# Side-chain recognition between a minibinder and a BLUF domain protein

The target is a BLUF domain-containing protein from Brevundimonas. Its binding site combines a helical surface, an adjoining loop with exposed backbone, a few strand residues and the amino terminus.

Target sequence: MTSPIERIVYRSDAVALSEGPIDVSGIVSTSVRNNAKRRVTGALALRDGTFVQVLEGDPEVLTALLETLEGDDRHRNVRVLARWPVQAQLFMGWAMALVDTRGLSAHHSKLLTQTGSGAQVTGVMIDLASARLGSMI

The starting design is a helical minibinder of 86 residues: MDRKLTKETAKELVEAYKIEDPDERKKVKQKIYRKYRKKSWQLAAYGYMLMDVLLSEDAEKNLADLIVFAEGTPMIMLIDIYFELA

This is the structural model for those sequences.
Amino acid sequence: MTSPIERIVYRSDAVALSEGPIDVSGIVSTSVRNNAKRRVTGALALRDGTFVQVLEGDPEVLTALLETLEGDDRHRNVRVLARWPVQAQLFMGWAMALVDTRGLSAHHSKLLTQTGSGAQVTGVMIDLASARLGSMI
Amino acid sequence: MDRKLTKETAKELVEAYKIEDPDERKKVKQKIYRKYRKKSWQLAAYGYMLMDVLLSEDAEKNLADLIVFAEGTPMIMLIDIYFELA
């Protein structure tokens, strides 16, 4: 049996300056650098003050990454929606795909940030990442 | 999503679901993903995700959850075609 791969979906609350934007660009840069070295792939969304992230990779690496993320003061209240074994990294080619949540329907926005299960959130993230792939031709 | 390509993908997923050996089924599921990723990453990812749901312990609940997301997206075409063929 080969080494397992897991997928984790989590939400967290973005920490915003009173009048400043949330530092998404810094988070993405750090994630890309670290994830590439550890063979982690995934996607990150920010909507309505909520971060949503999908991570794929080796289980022990993902556990250590979650511990690092829980200590990052750019967000708080990290909550894992789902963690399960998988046979493929769906976001191959992206150490961290930052997806654009502008134009999400109210329905998908609610699933993404509030009510969605791991499967529903993963689906929304795939849909958002597909729009990014189309624009990268 | 291209309906013809979606139907091709769905046909292979229906046959993959029928495979009784879990290890062979996982291998075929990966092969389908890699094959269709070259043509449409979105379709291939949706197909992989649909198989994850159908093979899950609580498949009925997980499928219902998936359909709530899929309404109004291209994934609903894949789901509809899958169950037409299954």
């Amino acid at each position: 049996m080969t080494s397992p791969i897991e997928r984790i979906v989590y939400r967290s609350d973005a920490v915003a300056l009173s009048e400043g934007p949330i530092d998404v660009s810094g988070i993405v840069s750090t994630s890309v650098r670290n994830n590439a070295k550890r063979r982690v792939t995934g996607a990150l969304a920010l909507r309505d003050g909520t971060f949503v992230q999908v991570l794929e990779g080796d289980p022990e690496v993902l556990t250590a990454l979650l511990e690092t993320l829980e200590g990052d003061d750019r967000h708080r209240n990290v909550r894992v929606l789902a963690r399960w074994p998988v046979q493929a990294q769906l976001f191959m080619g992206w150490a961290m795909a930052l997806v654009d949540t502008r134009g999400l329907s109210a329905h998908h926005s609610k699933l993404l940030t509030q009510t969605g299960s791991g499967a529903q959130v993963t689906g929304v993230m795939i849909d958002l990442a597909s729009a990014r792939l189309g624009s990268m031709i | 999503m291209d309906r013809k390509l979606t139907k091709e993908t769905a046909k292979e997923l229906v046959e993959a679901y029928k495979i009784e050996d879990p290890d062979e089924r996982k291998k075929v599921k990966q092969k389908i993903y890699r094959k269709y990723r070259k043509k449409s990453w979105q379709l291939a990812a949706y197909g992989y995700m649909l198989m994850d749901v159908l093979l899950s312990e609580d498949a009925e609940k997980n499928l219902a959850d998936l359909i709530v997301f899929a309404e109004g997206t291209p994934m609903i075409m894949l789901i509809d075609i899958y169950f037409e063929l299954a």

All structures and outcomes here are computed predictions, with no experimental test behind them. Each candidate edits the binder and is compared with the working design, the best so far. Its edits are carried forward only where stated.

## Leu69 and Gln71

Calculations indicate that leucine in place of Phe69, with glutamine in place of Glu71, strongly disfavors complex formation. Phe69, on binder helix 4, lies against target His108, Gln120, Gly123 and Val124, while Glu71 sits in a loop with no steady partner. Losing the ring may matter, but the candidate has no reliable bound structure, and the edits cannot be separated.

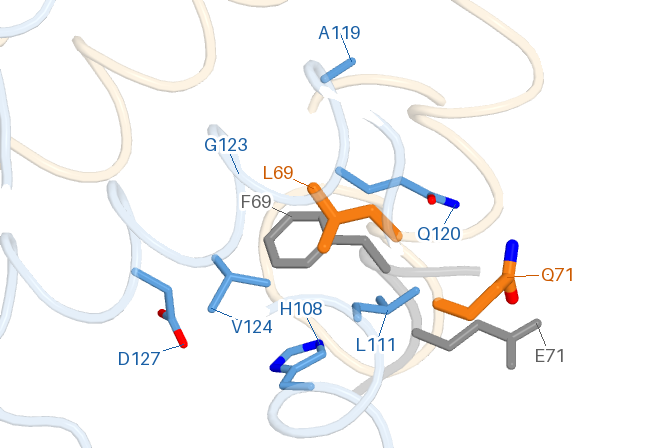
Leucine in place of Phe69 and glutamine in place of Glu71, with old side chains gray, new ones orange, and target residues including His108 and Gln120 blue. The close-ups each come from a single predicted structure, whose polar contacts are dashed; the text follows the consensus of the predictions, so the two can differ.

## Thr65 and Thr69

With threonine in place of both Asp65 and Phe69, predicted binding moves sharply downward. Both original residues touch target Gln120. Threonine branches close to the backbone and could unsettle helix 4, but the complex is too uncertain to show a cause.

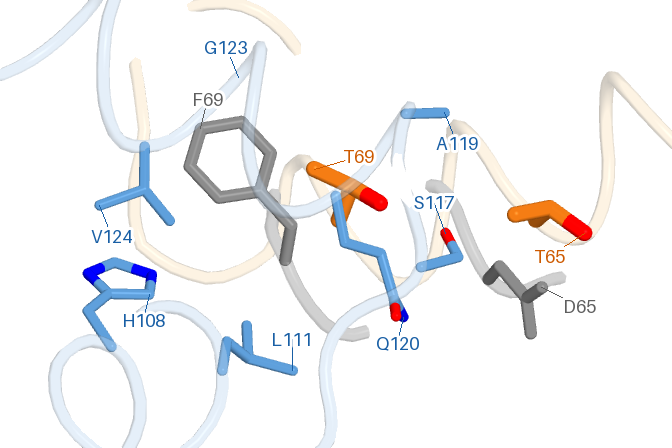
Threonine in place of Asp65 and Phe69, near target His108, Gln120 and Val124.

## Met68

Modelled with the target, the candidate with methionine in place of Val68 seems no different as a binder. Either residue makes a hydrogen bond to target His107 through its own backbone, which probably leaves the side chain free to vary.

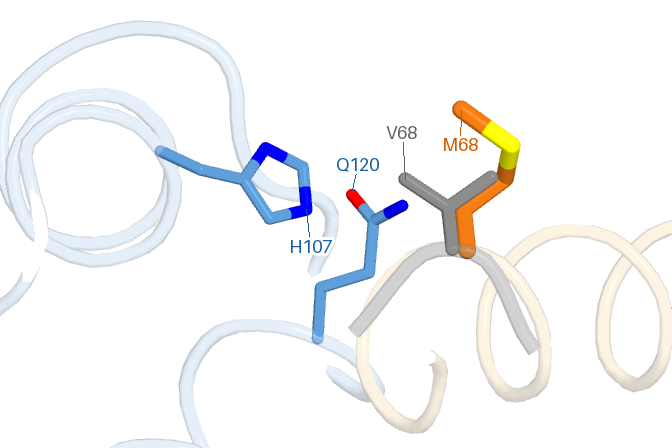
Methionine in place of Val68, near target His107 and Gln120.

## Met69

In silico, methionine in place of Phe69 should raise affinity greatly. It keeps the backbone hydrogen bond to target His108 and the packing against Gln120 and Gly123, and newly reaches Leu111. A flexible nonpolar chain may fit this helical surface better, although contacts also shift elsewhere, and binder Asp52 loses its salt bridge to target Arg7. This candidate becomes the working design.

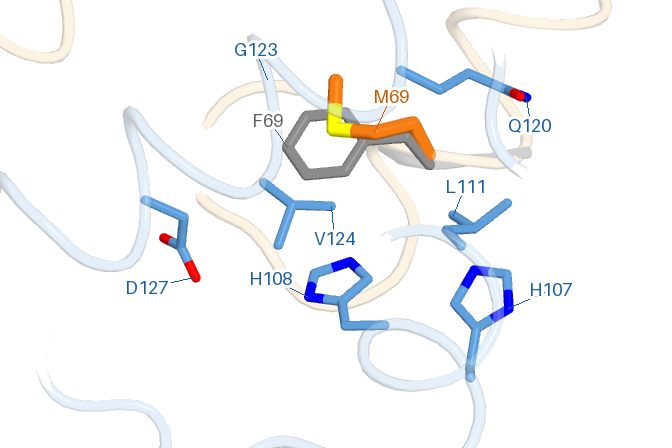
Methionine in place of Phe69, near target His108, Leu111 and Gln120.

## Leu29 and Leu49

Introducing leucine in place of both Lys29 and Met49 is predicted to raise binding. On helix 2, Leu29 exchanges a hydrogen bond to target Gln87 for packing against it. On helix 3, Leu49 retains target Ile126 and touches Thr122 instead of Gly123. The salt bridge from binder Asp52 also returns. Better nonpolar fit at either position could contribute, and both edits enter the working design.

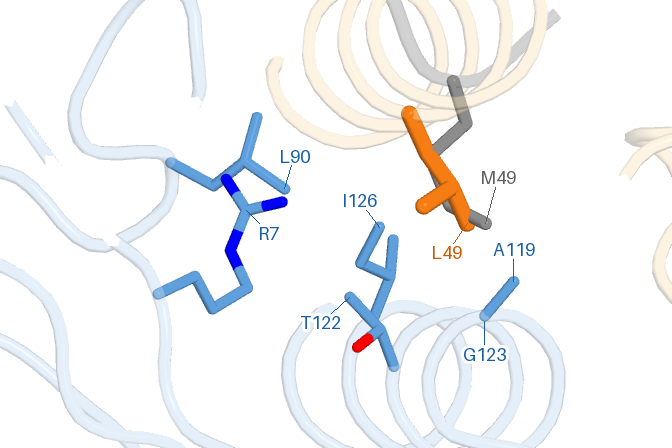
Leucine in place of Met49, near target Thr122, Gly123 and Ile126.

## Met37 and Glu48

Calculations indicate that methionine in place of Arg37, with glutamate in place of Tyr48, strongly disfavors the complex. Met37 cannot make arginine's hydrogen bond to the backbone of target Met92. Glu48 still meets target Leu90 but gives up Gln87 and Ala88. Binder Lys26, Gln30 and Tyr33 also lose bonds to the target backbone, suggesting that the pair loosens the hold of helix 2.

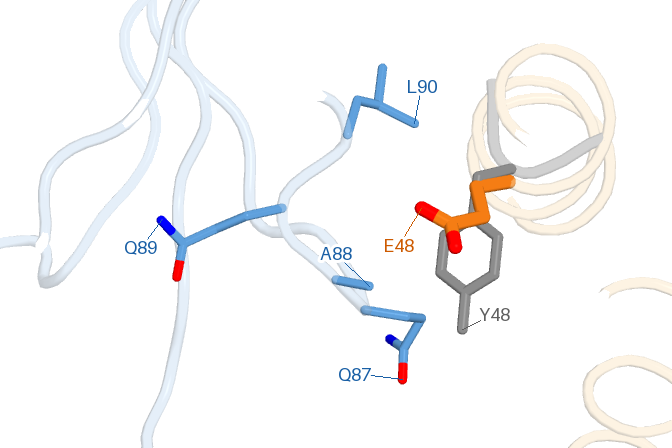
Glutamate in place of Tyr48, near target Gln87, Ala88 and Leu90.

## Val6 and Tyr69

With valine in place of Thr6 and tyrosine in place of Met69, predicted binding moves in neither direction. Position 6, on helix 1, has no lasting target contact in either form. Tyr69 leaves target Leu111 and adds hydrogen bonds to Asp127 and the Gly123 backbone. These may only repay the cost of taking polar groups out of water.

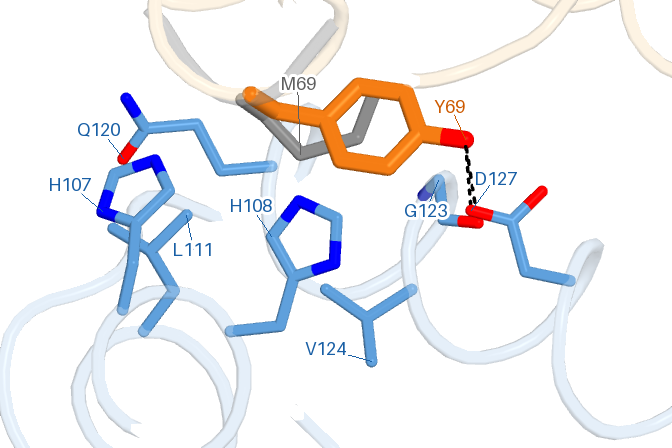
Tyrosine in place of Met69, near target Leu111, Gly123 and Asp127.

## Val45

The modelled candidate with valine in place of Ala45 appears to be a much weaker binder. Alanine, on helix 3, touches target Ile126, and valine reaches Leu90 as well. However, neighboring binder Trp41 loses its hydrogen bond to the target Leu90 backbone and its contact with Phe91, while binder Tyr33 also stops packing against Leu90. The added bulk probably crowds a close-fitting patch.

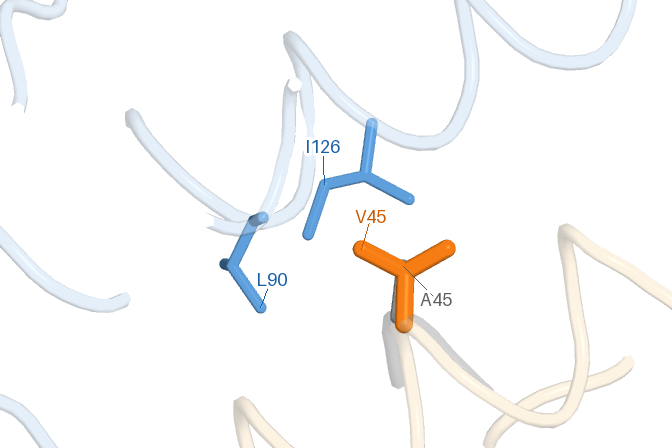
Valine in place of Ala45, near target Leu90 and Ile126.

## Met48 and Phe69

Introducing methionine in place of Tyr48 and phenylalanine in place of Met69 is expected to raise binding. Met48 keeps only target Leu90, a suitable nonpolar partner, and binder Trp41 regains its packing there. Phe69 spreads across target His108, Gln120, Gly123, Val124 and Asp127. The earlier preference for methionine at position 69 hints that Met48 supplies the gain, but the surroundings have changed and no candidate isolates it. Both edits enter the working design.

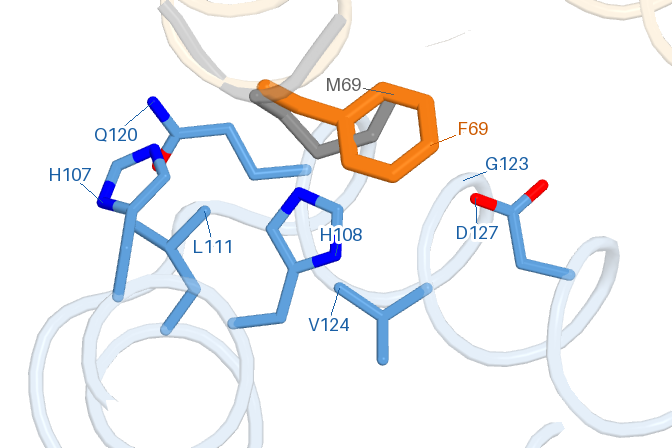
Phenylalanine in place of Met69, near target His108, Val124 and Asp127.

## Ile33 and Tyr49

By calculation, isoleucine in place of Tyr33, with tyrosine in place of Leu49, strongly disfavors complex formation. Ile33 touches target Met92 but forfeits tyrosine's packing and hydrogen bond at Leu90. Tyr49 extends to target Trp84 and Ala119, while binder Lys26 loses its hold on target Thr2, Ser3 and Gln87. Either the lost loop contact or the larger ring at position 49 could be responsible.

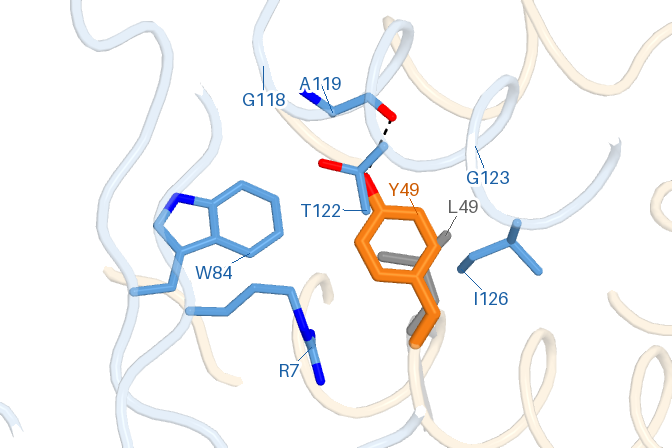
Tyrosine in place of Leu49, near target Trp84, Ala119 and Thr122.

## Phe23 and Ala69

With phenylalanine in place of Asp23 and alanine in place of Phe69, predicted binding stays level. Asp23 touches target Met1 and bonds to Thr2, whereas Phe23 merely grazes Thr2. Ala69 retains its backbone bond to target His108 but packs against Gln120 alone. Binder Thr73 gains a contact with target Asp127, yet the contacts do not explain why the losses cost so little.

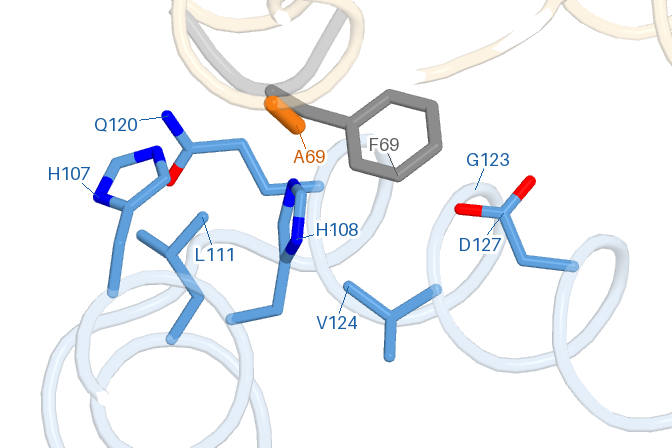
Alanine in place of Phe69, near target His108 and Gln120.

## Gly65

In the modelled complex, the candidate with glycine in place of Asp65 seems to bind about equally well. Packing against target Gln120 disappears, but the hydrogen bond from the binder backbone survives, suggesting that the aspartate side chain adds little.

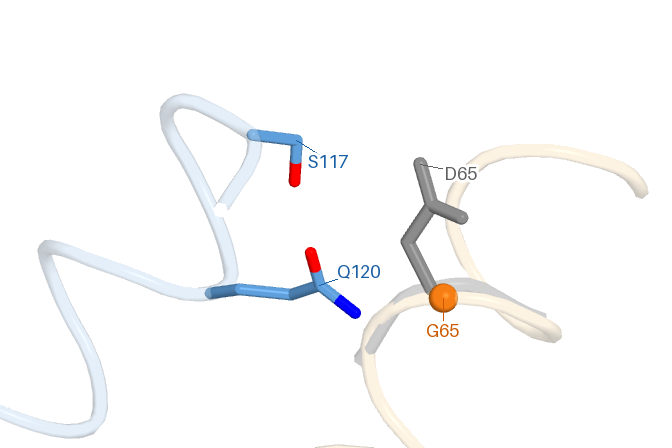
Glycine in place of Asp65, near target Ser117 and Gln120.

## Arg26 and Phe41

In silico, arginine in place of Lys26 and phenylalanine in place of Trp41 should not appreciably alter affinity. Arg26 keeps target Gln87 and trades Thr2, Ser3 and Ile5 for Pro4. Phe41 loses its hold on target Leu90, including the hydrogen bond, but retains Phe91, Ile126, Ala129 and Ser130 and adds Trp94. A smaller aromatic ring apparently covers this largely nonpolar patch adequately.

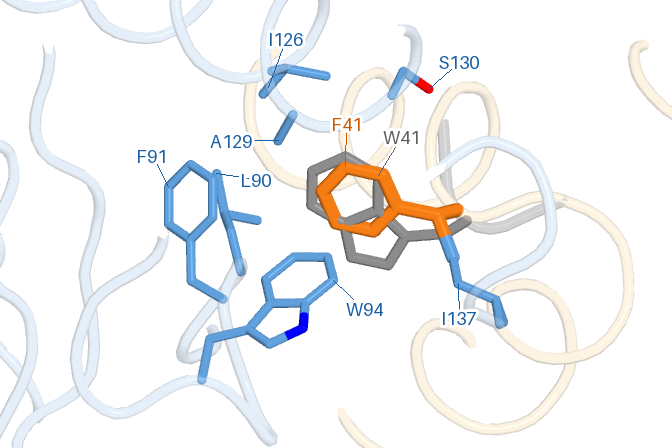
Phenylalanine in place of Trp41, near target Phe91, Trp94 and Ile126.

## Ile52

Introducing isoleucine in place of Asp52 is predicted to lower binding greatly. Asp52, on helix 3, forms a salt bridge with target Arg7, touches Val86 and accepts a hydrogen bond from the Gln87 backbone. Isoleucine can supply neither polar interaction. That is a likely cause, although no dependable bound arrangement emerges for this candidate.

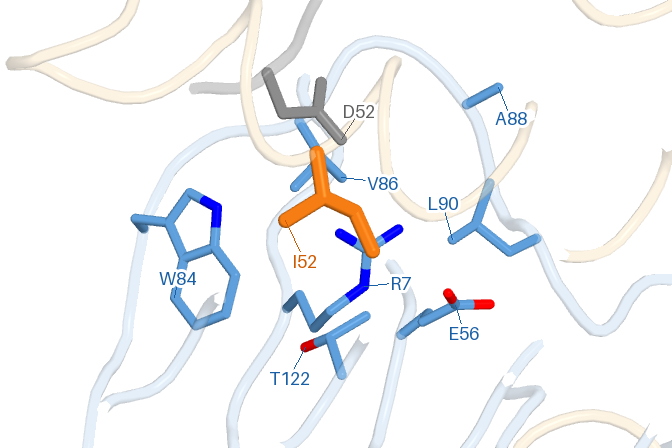
Isoleucine in place of Asp52, overlaid on the working design's pose near target Arg7 and Val86.

## Tyr45 and Asn73

Calculations indicate that tyrosine in place of Ala45, with asparagine in place of Thr73, disfavors the complex. Tyr45 adds target Leu133 to its Ile126 contact. In a binder loop, Asn73 rests against target His108 and bonds to Asp127, which threonine only brushes. Despite these gains, binder Trp41 loses its bond and packing at target Leu90, again suggesting crowding from position 45.

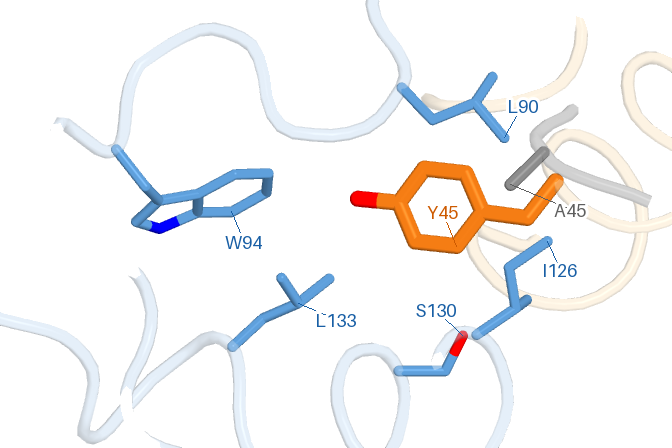
Tyrosine in place of Ala45, near target Leu90, Ile126 and Leu133.

## Met27 and His46

With methionine in place of Lys27 and histidine in place of Tyr46, predicted binding shows no clear shift. Met27 touches target Thr2 as lysine does. His46 gives up packing against target Ile126 but preserves the hydrogen bond to Asp127, which may be this position's more useful contribution.

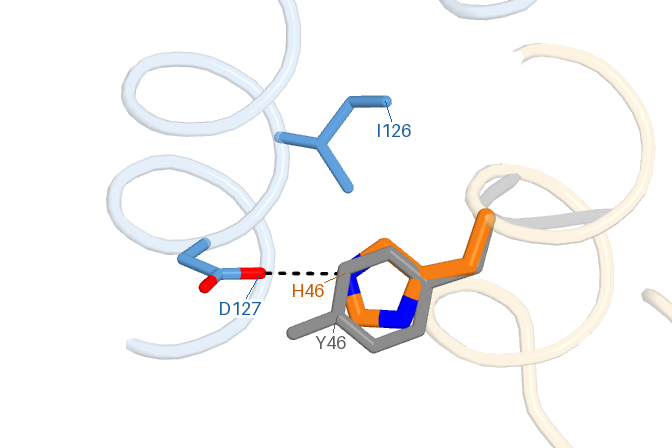
Histidine in place of Tyr46, near target Ile126 and Asp127.

## Glu23

The candidate with glutamate in place of Asp23, modelled with the target, seems neither stronger nor weaker. The longer acid keeps the contacts with target Met1 and Thr2 and adds a bond to the Thr2 backbone. Chain ends are often mobile, which may limit the value of such bonds.

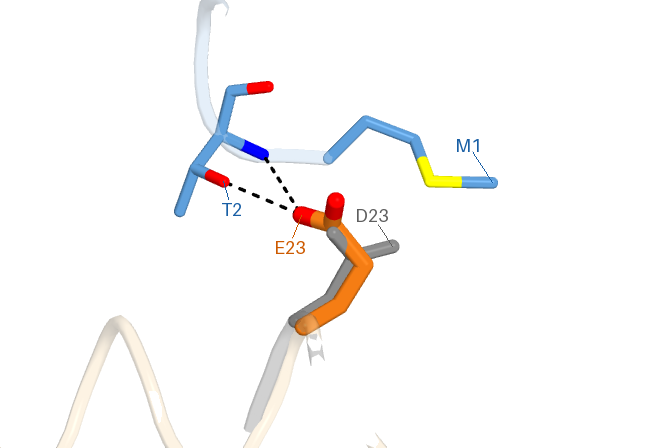
Glutamate in place of Asp23, near target Met1 and Thr2.

## Tyr26 and Tyr45

In silico, tyrosine in place of both Lys26 and Ala45 should lower affinity. Tyr26 lies against target Pro4 and Gln87 without lysine's bond to Ser3. Tyr45 packs against target Leu90 and bonds to its backbone, while binder Trp41 loses both interactions. The edits are not separated, but every enlargement of position 45 has come with a disturbed Trp41.

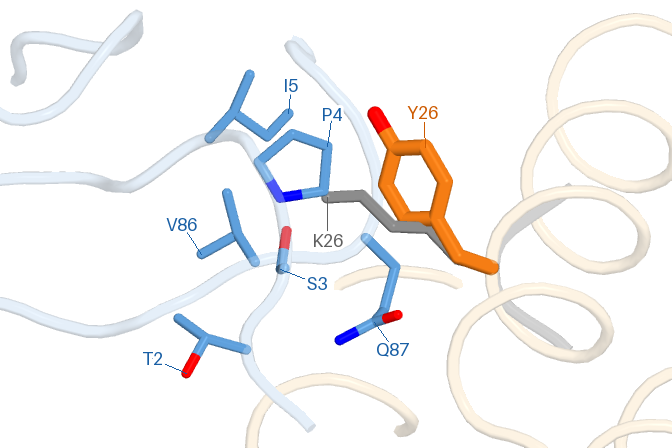
Tyrosine in place of Lys26, near target Ser3, Pro4 and Gln87.

## Tyr52

Introducing tyrosine in place of Asp52 is expected to lower binding. The ring meets target Trp84 but sacrifices the Arg7 salt bridge and the Gln87 backbone bond. Binder Asp23 and Lys26 also lose bonds to the target's amino terminus. Aromatic packing may partly compensate, which would explain a milder penalty than with isoleucine.

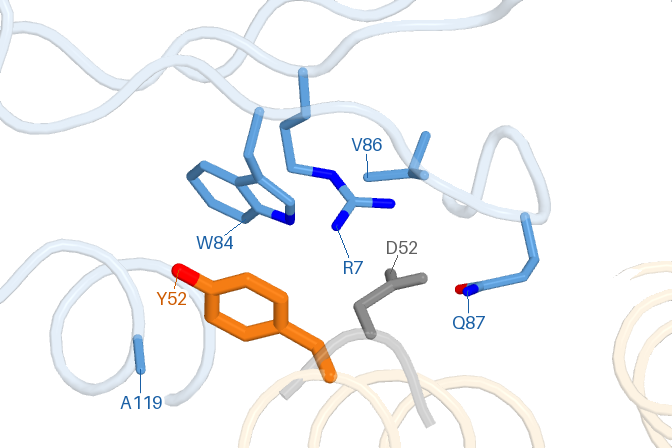
Tyrosine in place of Asp52, near target Arg7, Trp84 and Gln87.

## What the target asks of a binder

The best design overall has leucine in place of Lys29 and Met49, and methionine in place of Tyr48, with Phe69 restored. Its interface is modelled with confidence, and it is predicted to bind far better than the start.

Final sequence: MDRKLTKETAKELVEAYKIEDPDERKKVLQKIYRKYRKKSWQLAAYGMLLMDVLLSEDAEKNLADLIVFAEGTPMIMLIDIYFELA

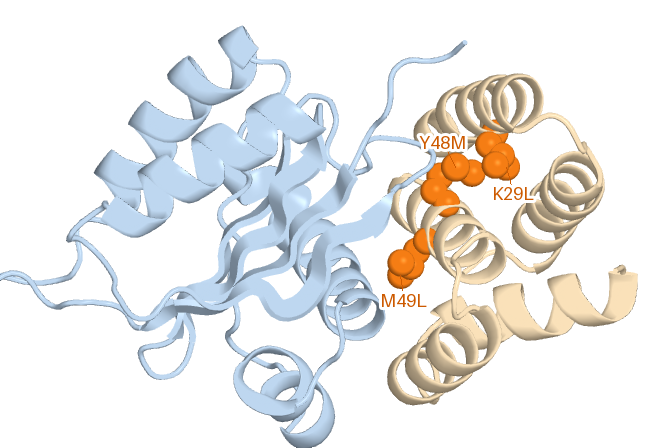
The final complex, with the target pale blue, the binder pale orange and side chains that differ from the start as orange spheres.

The predictions favor a close nonpolar fit between binder helix 3 and target Leu90, Phe91, Thr122 and Ile126. This calls for an aromatic ring at binder position 41 and a small alanine at 45, supported by methionine at 48 and leucine at 49, though those two are judged only in paired edits. Around this core, they favor binder Asp52 opposite target Arg7, a hydrogen-bond donor at binder position 46 for target Asp127, and binder Tyr33 and Arg37 along the target loop's backbone.

Binder positions 23, 27, 65 and 68 appear tolerant. Position 69 seems to depend on its surroundings, with methionine favored in one setting and even alanine accepted in another. The predictions argue most consistently against enlarging Ala45 or replacing Asp52 with a bulky uncharged residue, even when the replacement makes new contacts of its own.